# Nanobody variants against a bacterial HIT family protein

The target was a HIT (histidine triad) family protein from Pseudomonadota. Its site spanned two helices, a strand edge and neighbouring loops. All structures and binding outcomes here were computed, and none was tested experimentally.

Target sequence: MFTLHPQLANDCAVVGDYPICRVLLNKQFSQFPWLILVPKRTALRDLTDMPEQDYLPVMEEVRAAHDGLRDLTGADKMNMGAIGNMVPQLHIHLIARFKDDACWPKPVWGNAEAIPYDADALVKMVETLRETLDVTLVSE

Starting nanobody: QVQLQESGGGLVQAGGSLRLSCVASGRISNINNWVWFRQAPGKERKFVAAIIFFSTYYAESVKGRFTISRDNAKNTVHLQMNSLKPEDTAVYYCHSRVSGERGSYWGKGTQVTVSS

Predicted structure:
Amino acid sequence: MFTLHPQLANDCAVVGDYPICRVLLNKQFSQFPWLILVPKRTALRDLTDMPEQDYLPVMEEVRAAHDGLRDLTGADKMNMGAIGNMVPQLHIHLIARFKDDACWPKPVWGNAEAIPYDADALVKMVETLRETLDVTLVSE
Amino acid sequence: QVQLQESGGGLVQAGGSLRLSCVASGRISNINNWVWFRQAPGKERKFVAAIIFFSTYYAESVKGRFTISRDNAKNTVHLQMNSLKPEDTAVYYCHSRVSGERGSYWGKGTQVTVSS
């Protein structure tokens, strides 16, 4: 049974689901539109733990989210990564970057201060992302 | 395809106020990001304030004195500058990004001069 890691649940808002990935918004860094995709599979730690048949479908979902976020934000560059040293559940970061953002050209990890969304901004941002990314709502 | 035009600069005494405006015109779909930068003589261009989607941000040097706001119906962003100091003297630039387009747009700048 798939269960989202508690740290991801705490730090993120649920945007919605693709067939395989749950799409999250990192709510701790409002200045960098920052999605996190989590394949809804058990016991995945690293990319190569995925069943082989999931590689292409997951990458198509990553591409869809990547392109949607880039187009929405007008980002100069998209950053993509899977790190997982603190939260070992496999999760894929997609981050909109701007040449004038707070830490360009450095990666955001370790180089930017957290500026969380306020409650109203978070709701509106999640609604905008749901429309843009064409995700299925996750029922409570 | 988008042109940005700043206005509202000028000369003001320390402690005074100014309100800058930046209007976008041309082929506009959605503008979700508005940023004000400033450049003092001989210095690098520096961040002042931003609206990124539904959130606002300020450089530490202007927090509590400057307020960024927008009027989406008029494709306009404003910067209300209160309690102005001589170190706020700079050319102020408007910058934006448009949904579905590559790149960004810059205004030509408006001079703000704060005398002691």
């Amino acid at each position: 049974m798939f269960t989202l890691h508690p740290q991801l649940a705490n730090d993120c808002a649920v945007v919605g689901d693709y067939p395989i990935c749950r799409v999250l918004l990192n709510k701790q860094f409002s200045q960098f539109p920052w999605l996190i995709l989590v394949p809804k599979r058990t016991a995945l730690r690293d990319l190569t733990d995925m069943p082989e048949q999931d590689y292409l479908p997951v990458m198509e979902e990553v591409r869809a989210a990547h392109d949607g976020l880039r187009d929405l934000t007008g980002a100069d560059k998209m950053n993509m990564g899977a790190i997982g040293n603190m939260v070992p559940q496999l999760h894929i970061h997609l981050i909109a970057r701007f040449k004038d953002d707070a830490c360009w050209p450095k990666p955001v990890w370790g180089n930017a201060e957290a500026i969380p969304y306020d409650a109203d901004a978070l709701v509106k941002m999640v609604e905008t992302l749901r429309e843009t990314l064409d995700v299925t709502l996750v029922s409570e | 395809q988008v042109q940005l035009q700043e206005s509202g600069g000028g000369l003001v005494q320390a402690g005074g106020s100014l309100r800058l405006s930046c209007v976008a015109s041309g082929r506009i779909s959605n503008i979700n990001n508005w940023v004000w930068f400033r450049q003092a003589p001989g210095k690098e261009r520096k961040f002042v304030a931003a609206i990124i989607f539904f959130s606002t941000y300020y450089a530490e040097s202007v927090k509590g004195r400057f307020t960024i706001s927008r009027d989406n119906a008029k494709n306009t962003v404003h910067l209300q500058m209160n309690s102005l100091k001589p170190e706020d003297t700079a050319v102020y630039y408007c910058h934006s990004r448009v949904s579905g387009e590559r790149g960004s747009y810059w205004g030509k700048g408006t001079q703000v001069t704060v005398s002691s």

Numbering ran sequentially along each chain, without an antibody scheme. In the starting model, the binder's CDR2 lay against the target's Ser30, Gln31, Leu72, Thr73 and the helix carrying Met125. CDR3 followed the target's backbone from Asp71 to Gly74 and reached Asp76 and Asp100.

## Variant 1

For predicted binding, p.His95Arg/p.Gly103Ser was strongly detrimental. In the parent sequence, CDR3 His95 hydrogen-bonded to target Asp100, while Gly103 grazed target Gly74. The variant had no reliable pose. Arginine can pair with aspartate, but may have been too long here, or serine may have constrained the loop.

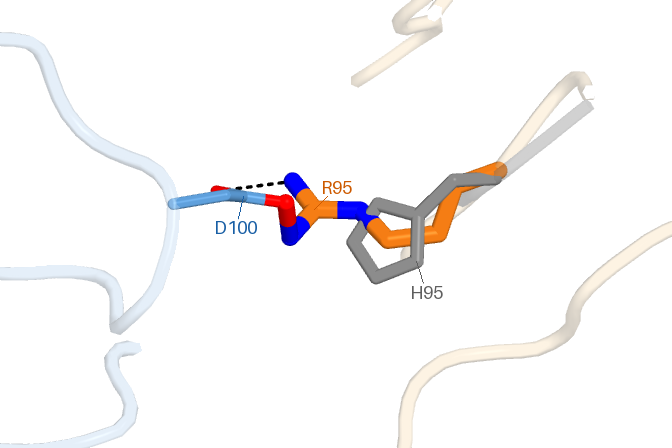
The p.His95Arg mutation beside target Asp100, with the old side chain gray, the new one orange and the target blue. Dashes in these pictures mark polar contacts in a single prediction; the discussion ignores those that don't recur across predictions.

## Variant 2

Relative to the parent sequence, p.Asn33Tyr/p.Phe53Leu did essentially nothing to predicted binding. In CDR1, Asn33 had only brushed the target, whereas Tyr33 packed against target Phe98 and hydrogen-bonded to Asp100. In CDR2, Leu53 kept phenylalanine's contacts with target Leu72 and Met125 but lost Thr73. Binder Ile52 and Phe54 gained packing, while Tyr57 lost its hydrogen bonds. Gains and losses may have cancelled, and the parent was retained.

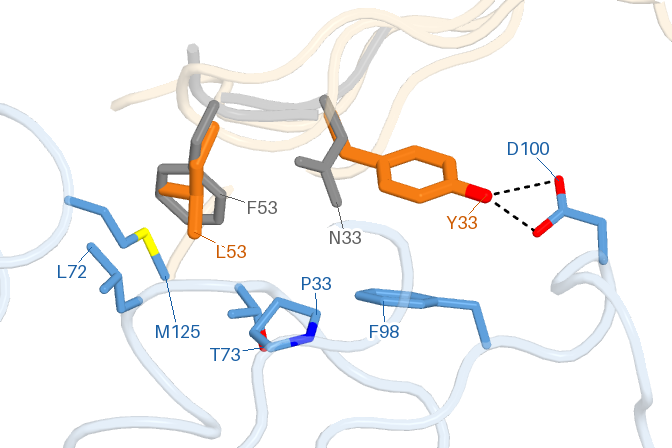
The p.Asn33Tyr/p.Phe53Leu mutations with target Pro33, Leu72, Thr73, Phe98, Asp100 and Met125.

## Variant 3

With p.Asn33Thr/p.Phe54Ser installed, the nanobody was predicted to be a far inferior binder. It could not be placed confidently. Binder Asn33 had made little contact, but CDR2 Phe54 had covered target Ala121, Lys124 and Met125. Losing that broad nonpolar surface seemed the likelier cause.

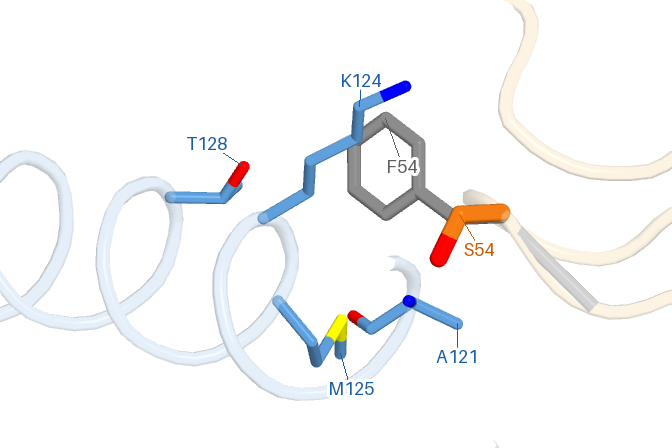
The p.Phe54Ser mutation, overlaid on the parent's pose, with target Ala121, Lys124, Met125 and Thr128.

## Variant 4

The p.Arg97Thr/p.Ser99Arg mutations probably left the nanobody binding much less tightly, according to the prediction. CDR3 Arg97 had formed salt bridges with target Asp76 and Asp100, hydrogen-bonded to the Gly74 backbone and packed on Phe98. Binder Ser99 had hydrogen-bonded to the target's Leu72 backbone. No dependable pose emerged, suggesting that an arginine further along the loop could not substitute.

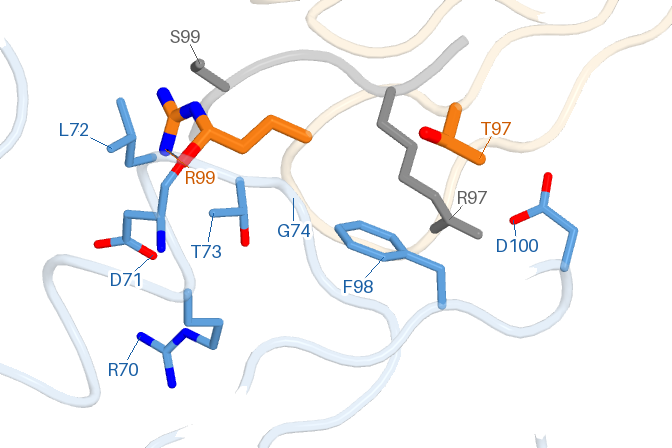
The p.Arg97Thr/p.Ser99Arg mutations with target Asp71, Leu72, Gly74, Phe98 and Asp100.

## Variant 5

In brief, the prediction for p.Ile52Tyr/p.Phe53Asn was much worse. Binder Ile52 had rested on target Gln31, and Phe53 on target Leu72, Thr73 and Met125. The variant's placement was uncertain. Polar asparagine plausibly suited that largely hydrophobic patch poorly, though tyrosine's bulk could also have interfered.

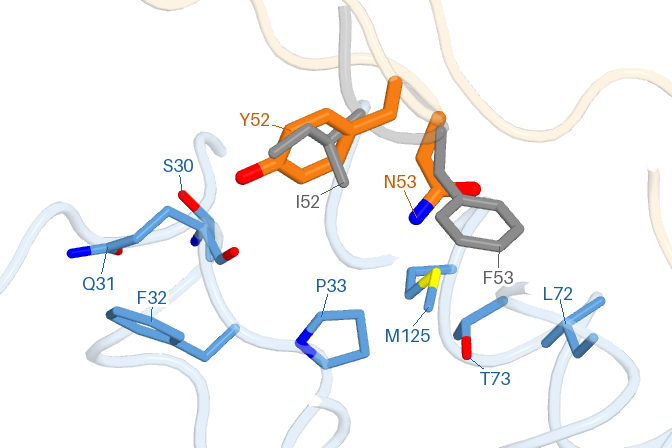
The p.Ile52Tyr/p.Phe53Asn mutations, overlaid on the parent's pose, with target Gln31, Leu72, Thr73 and Met125.

## Variant 6

As far as modelled binding went, p.Phe54Met/p.Arg97His was highly detrimental. No convincing complex formed. Methionine kept binder position 54 hydrophobic but lacked the ring that had lain on the target helix. Histidine, shorter than arginine and mostly uncharged, was unlikely to bridge target Asp76 and Asp100.

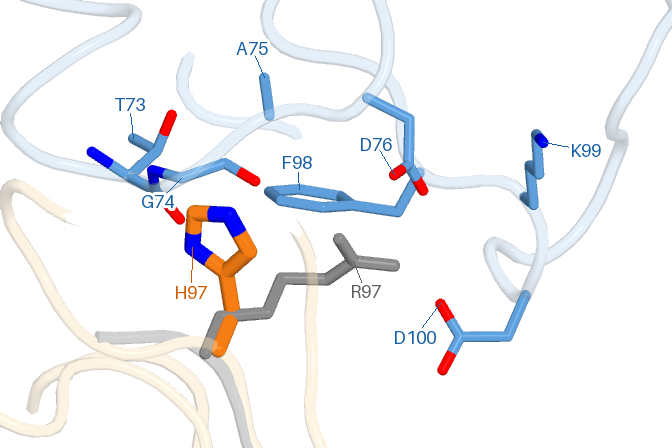
The p.Arg97His mutation, overlaid on the parent's pose, with target Gly74, Asp76, Phe98 and Asp100.

## Variant 7

The p.Phe53Trp/p.Glu101Tyr variant greatly reduced predicted binding. It lacked a trustworthy pose. CDR3 Glu101 had only skimmed target Gly74, so suspicion fell more on tryptophan, which may have been too large for the space by target Leu72 and Met125.

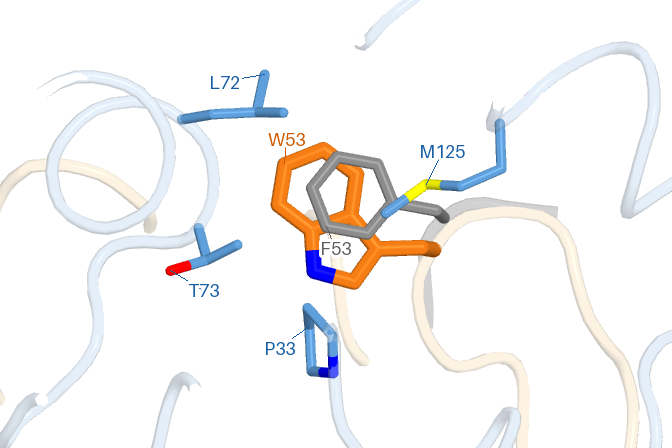
The p.Phe53Trp mutation with target Pro33, Leu72, Thr73 and Met125.

## Variant 8

Carrying p.Tyr57His/p.Ser104Gly, the nanobody was predicted to be a superior binder. CDR2 His57 preserved tyrosine's packing on target Ser30, Gln31 and Ile115 but lost its hydrogen bonds to Ser30 and Gln31. CDR3 position 104 made no persistent contact before or after. The contacts did not explain the gain. This variant became the parent sequence.

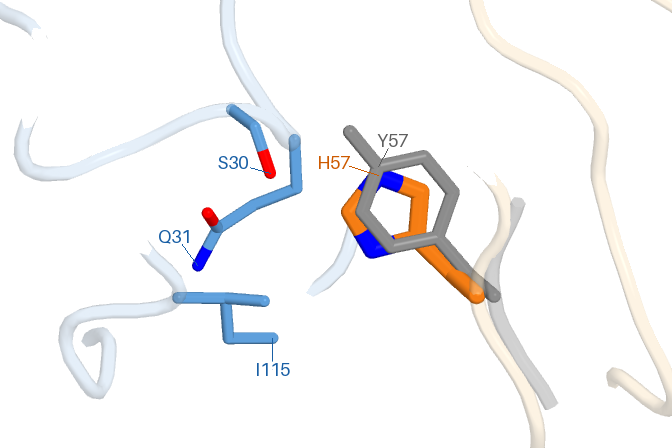
The p.Tyr57His mutation with target Ser30, Gln31 and Ile115.

## Variant 9

Modelling indicated that p.Ser55Arg/p.Ser99Glu probably left binding far weaker. No reliable pose was found. CDR2 Ser55 had lightly touched target Ser30, Tyr117 and Ala121, and binder Ser99 had hydrogen-bonded to the target's Leu72 backbone. Either long, charged replacement could have caused crowding, and glutamate normally cannot donate a side-chain hydrogen bond.

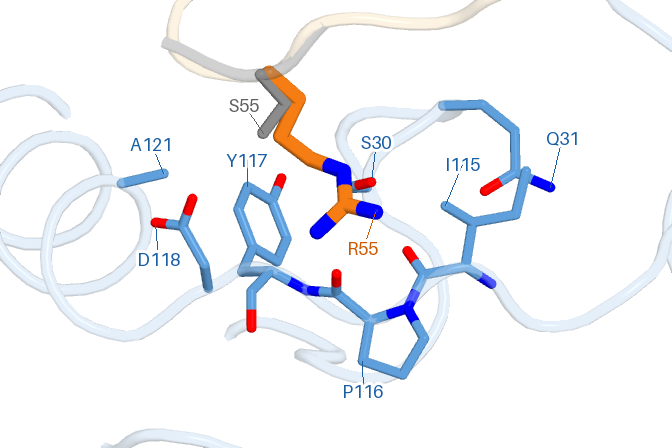
The p.Ser55Arg mutation, overlaid on the parent's pose, with target Ser30, Tyr117 and Ala121.

## Variant 10

In a word, p.Arg102Lys/p.Gly103Glu was predicted to be worse. CDR3 Arg102 had hydrogen-bonded to the target's Asp76 backbone, whereas lysine merely grazed Gly74 and Asp76. Glu103 lost glycine's light contact with the same residues, and binder His57 came off target Ile115. The lost bond, or an acid introduced near Asp76, might have been responsible.

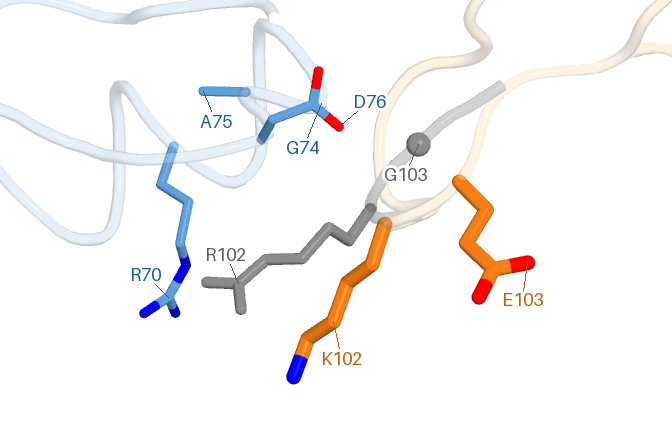
The p.Arg102Lys/p.Gly103Glu mutations with target Arg70, Gly74, Ala75 and Asp76.

## Variant 11

For predicted binding, p.Asn32Val/p.Asn33Gln was strongly beneficial. CDR1 Asn32 had hydrogen-bonded to the target's Leu72 backbone, and Val32 instead packed against Thr73. Gln33 remained peripheral, brushing target Phe98 and Asp100 rather than Thr73 and Phe98. Nonpolar contact with threonine may have been worth more than the hydrogen bond, although neither mutation was tried alone. Both were carried forward.

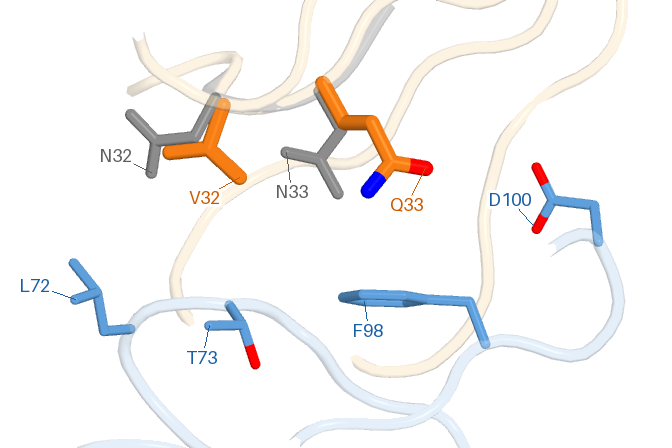
The p.Asn32Val/p.Asn33Gln mutations with target Leu72, Thr73, Phe98 and Asp100.

## Variant 12

Relative to the new parent sequence, p.Phe54Asn/p.Gly103Glu sharply reduced predicted binding. The pose could not be established. Asparagine removed the binder's aromatic cover over target Ala121, Lys124 and Met125, but glutamate at binder position 103 had also appeared in variant 10 and may have contributed.

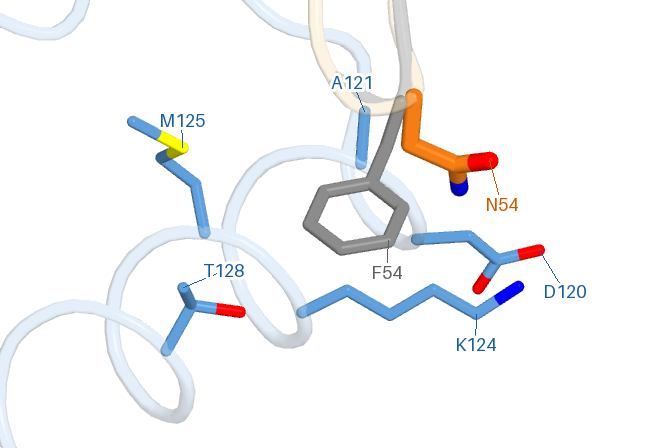
The p.Phe54Asn mutation, overlaid on the parent's pose, with target Ala121, Lys124, Met125 and Thr128.

## Variant 13

With p.Phe54Ser/p.Glu101Asp in place, the model gave a much poorer binder. Ser54 touched target Ala121 but no longer reached Lys124 or Met125, and binder Phe53 lost its packing on target Pro33. Asp101 grazed target Gly74 just as glutamate had. This pointed to lost CDR2 packing as the probable cause.

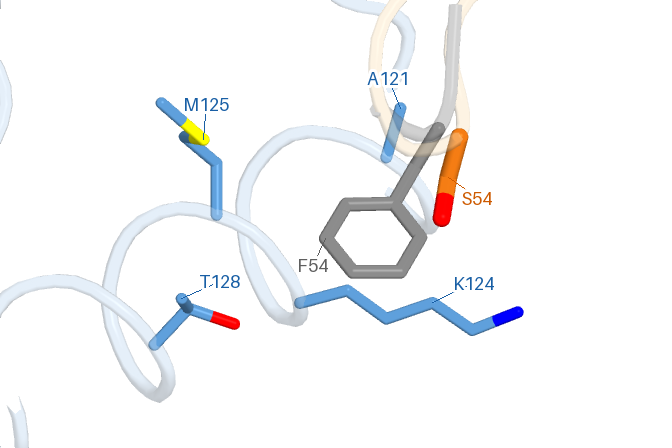
The p.Phe54Ser mutation with target Ala121, Lys124, Met125 and Thr128.

## Variant 14

By prediction, p.Val35Lys/p.Gly100His probably left the nanobody binding more tightly. CDR1 Val35 had scarcely reached target Asp100, whereas Lys35 packed against it, formed a salt bridge and hydrogen-bonded to its backbone. CDR3 His100 kept glycine's backbone hydrogen bond to target Asp71 and added packing there. Binder Gln33 also settled on target Phe98, and His95 gained packing and a hydrogen bond with target Asp100. Either mutation could have helped, and both joined the parent sequence.

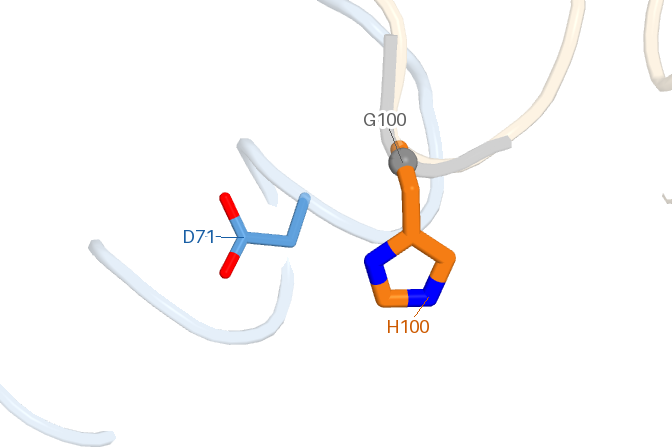
The p.Gly100His mutation beside target Asp71.

## Variant 15

Summed up, the predicted result of p.Phe53Lys/p.Ser99Glu was far worse. No credible pose remained. Lysine would have put a charge where binder Phe53 packed on target Pro33, Leu72, Thr73 and Met125. Glutamate again removed the serine that bonded to the target's Leu72 backbone.

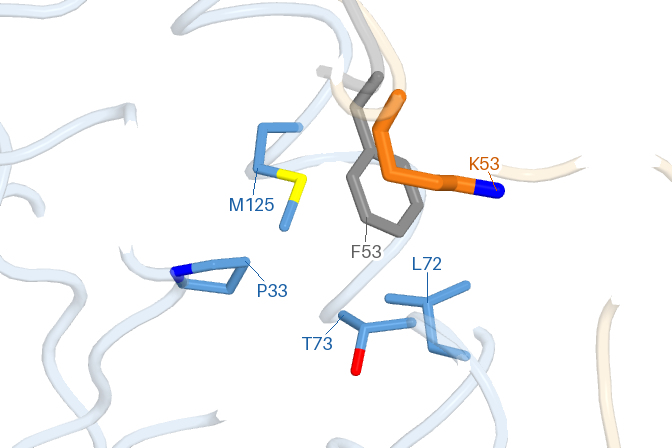
The p.Phe53Lys mutation with target Pro33, Leu72, Thr73 and Met125.

## Variant 16

As for computed binding, p.Phe54Tyr/p.Arg97Leu was severely detrimental. Tyr54 retained the helix packing and added a hydrogen bond to target Thr128. Leu97 still touched target Phe98 but lost the salt bridges to Asp76 and Asp100, and binder Val32, Lys35 and His95 also lost contacts. The missing positive charge was the likelier explanation.

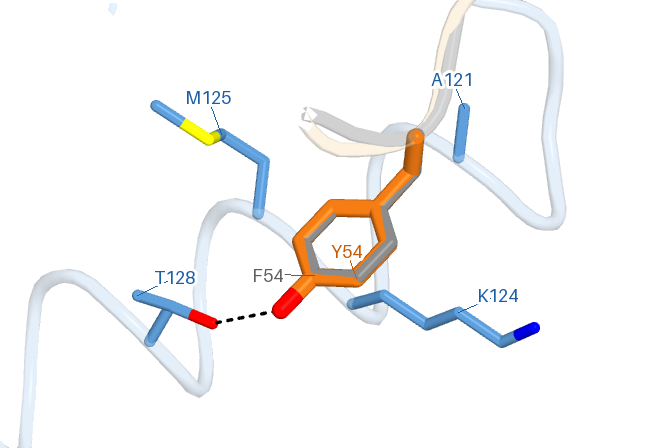
The p.Phe54Tyr mutation with target Ala121, Lys124, Met125 and Thr128.

## The resulting design

Variant 14 was the best overall, with a confidently modelled interface and far better predicted binding than the start. It carried p.Asn32Val/p.Asn33Gln/p.Val35Lys/p.Tyr57His/p.Gly100His/p.Ser104Gly.

Final sequence: QVQLQESGGGLVQAGGSLRLSCVASGRISNIVQWKWFRQAPGKERKFVAAIIFFSTHYAESVKGRFTISRDNAKNTVHLQMNSLKPEDTAVYYCHSRVSHERGGYWGKGTQVTVSS

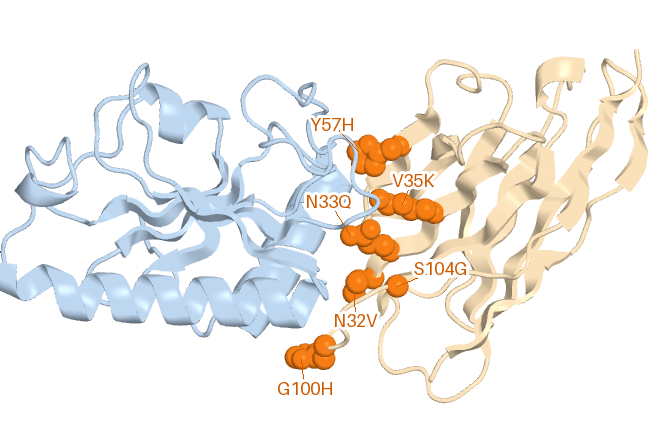
The whole final complex, with the target pale blue, the binder pale orange and mutated side chains as orange spheres.

## What the predictions favored

Mutations always came in pairs, so single-position preferences remained inferences. The predictions favored hydrophobic CDR2 side chains over the target's Leu72 and Met125: phenylalanine or possibly leucine at binder position 53, and phenylalanine at 54. Binder Val32 supplied nonpolar contact with target Thr73, and His57 covered target Ser30, Gln31 and Ile115.

The target's acidic patch favored positive charge and hydrogen-bond donors, with binder Arg97 spanning Asp76 and Asp100, and Lys35 and His95 also engaging Asp100. Binder Ser99 and His100 held the target backbone at Leu72 and Asp71, respectively.

On these predictions, the binder changes to avoid were polar residues or tryptophan at 53, small polar residues at 54, replacement of Arg97, long charged side chains at 99 and glutamate at 103.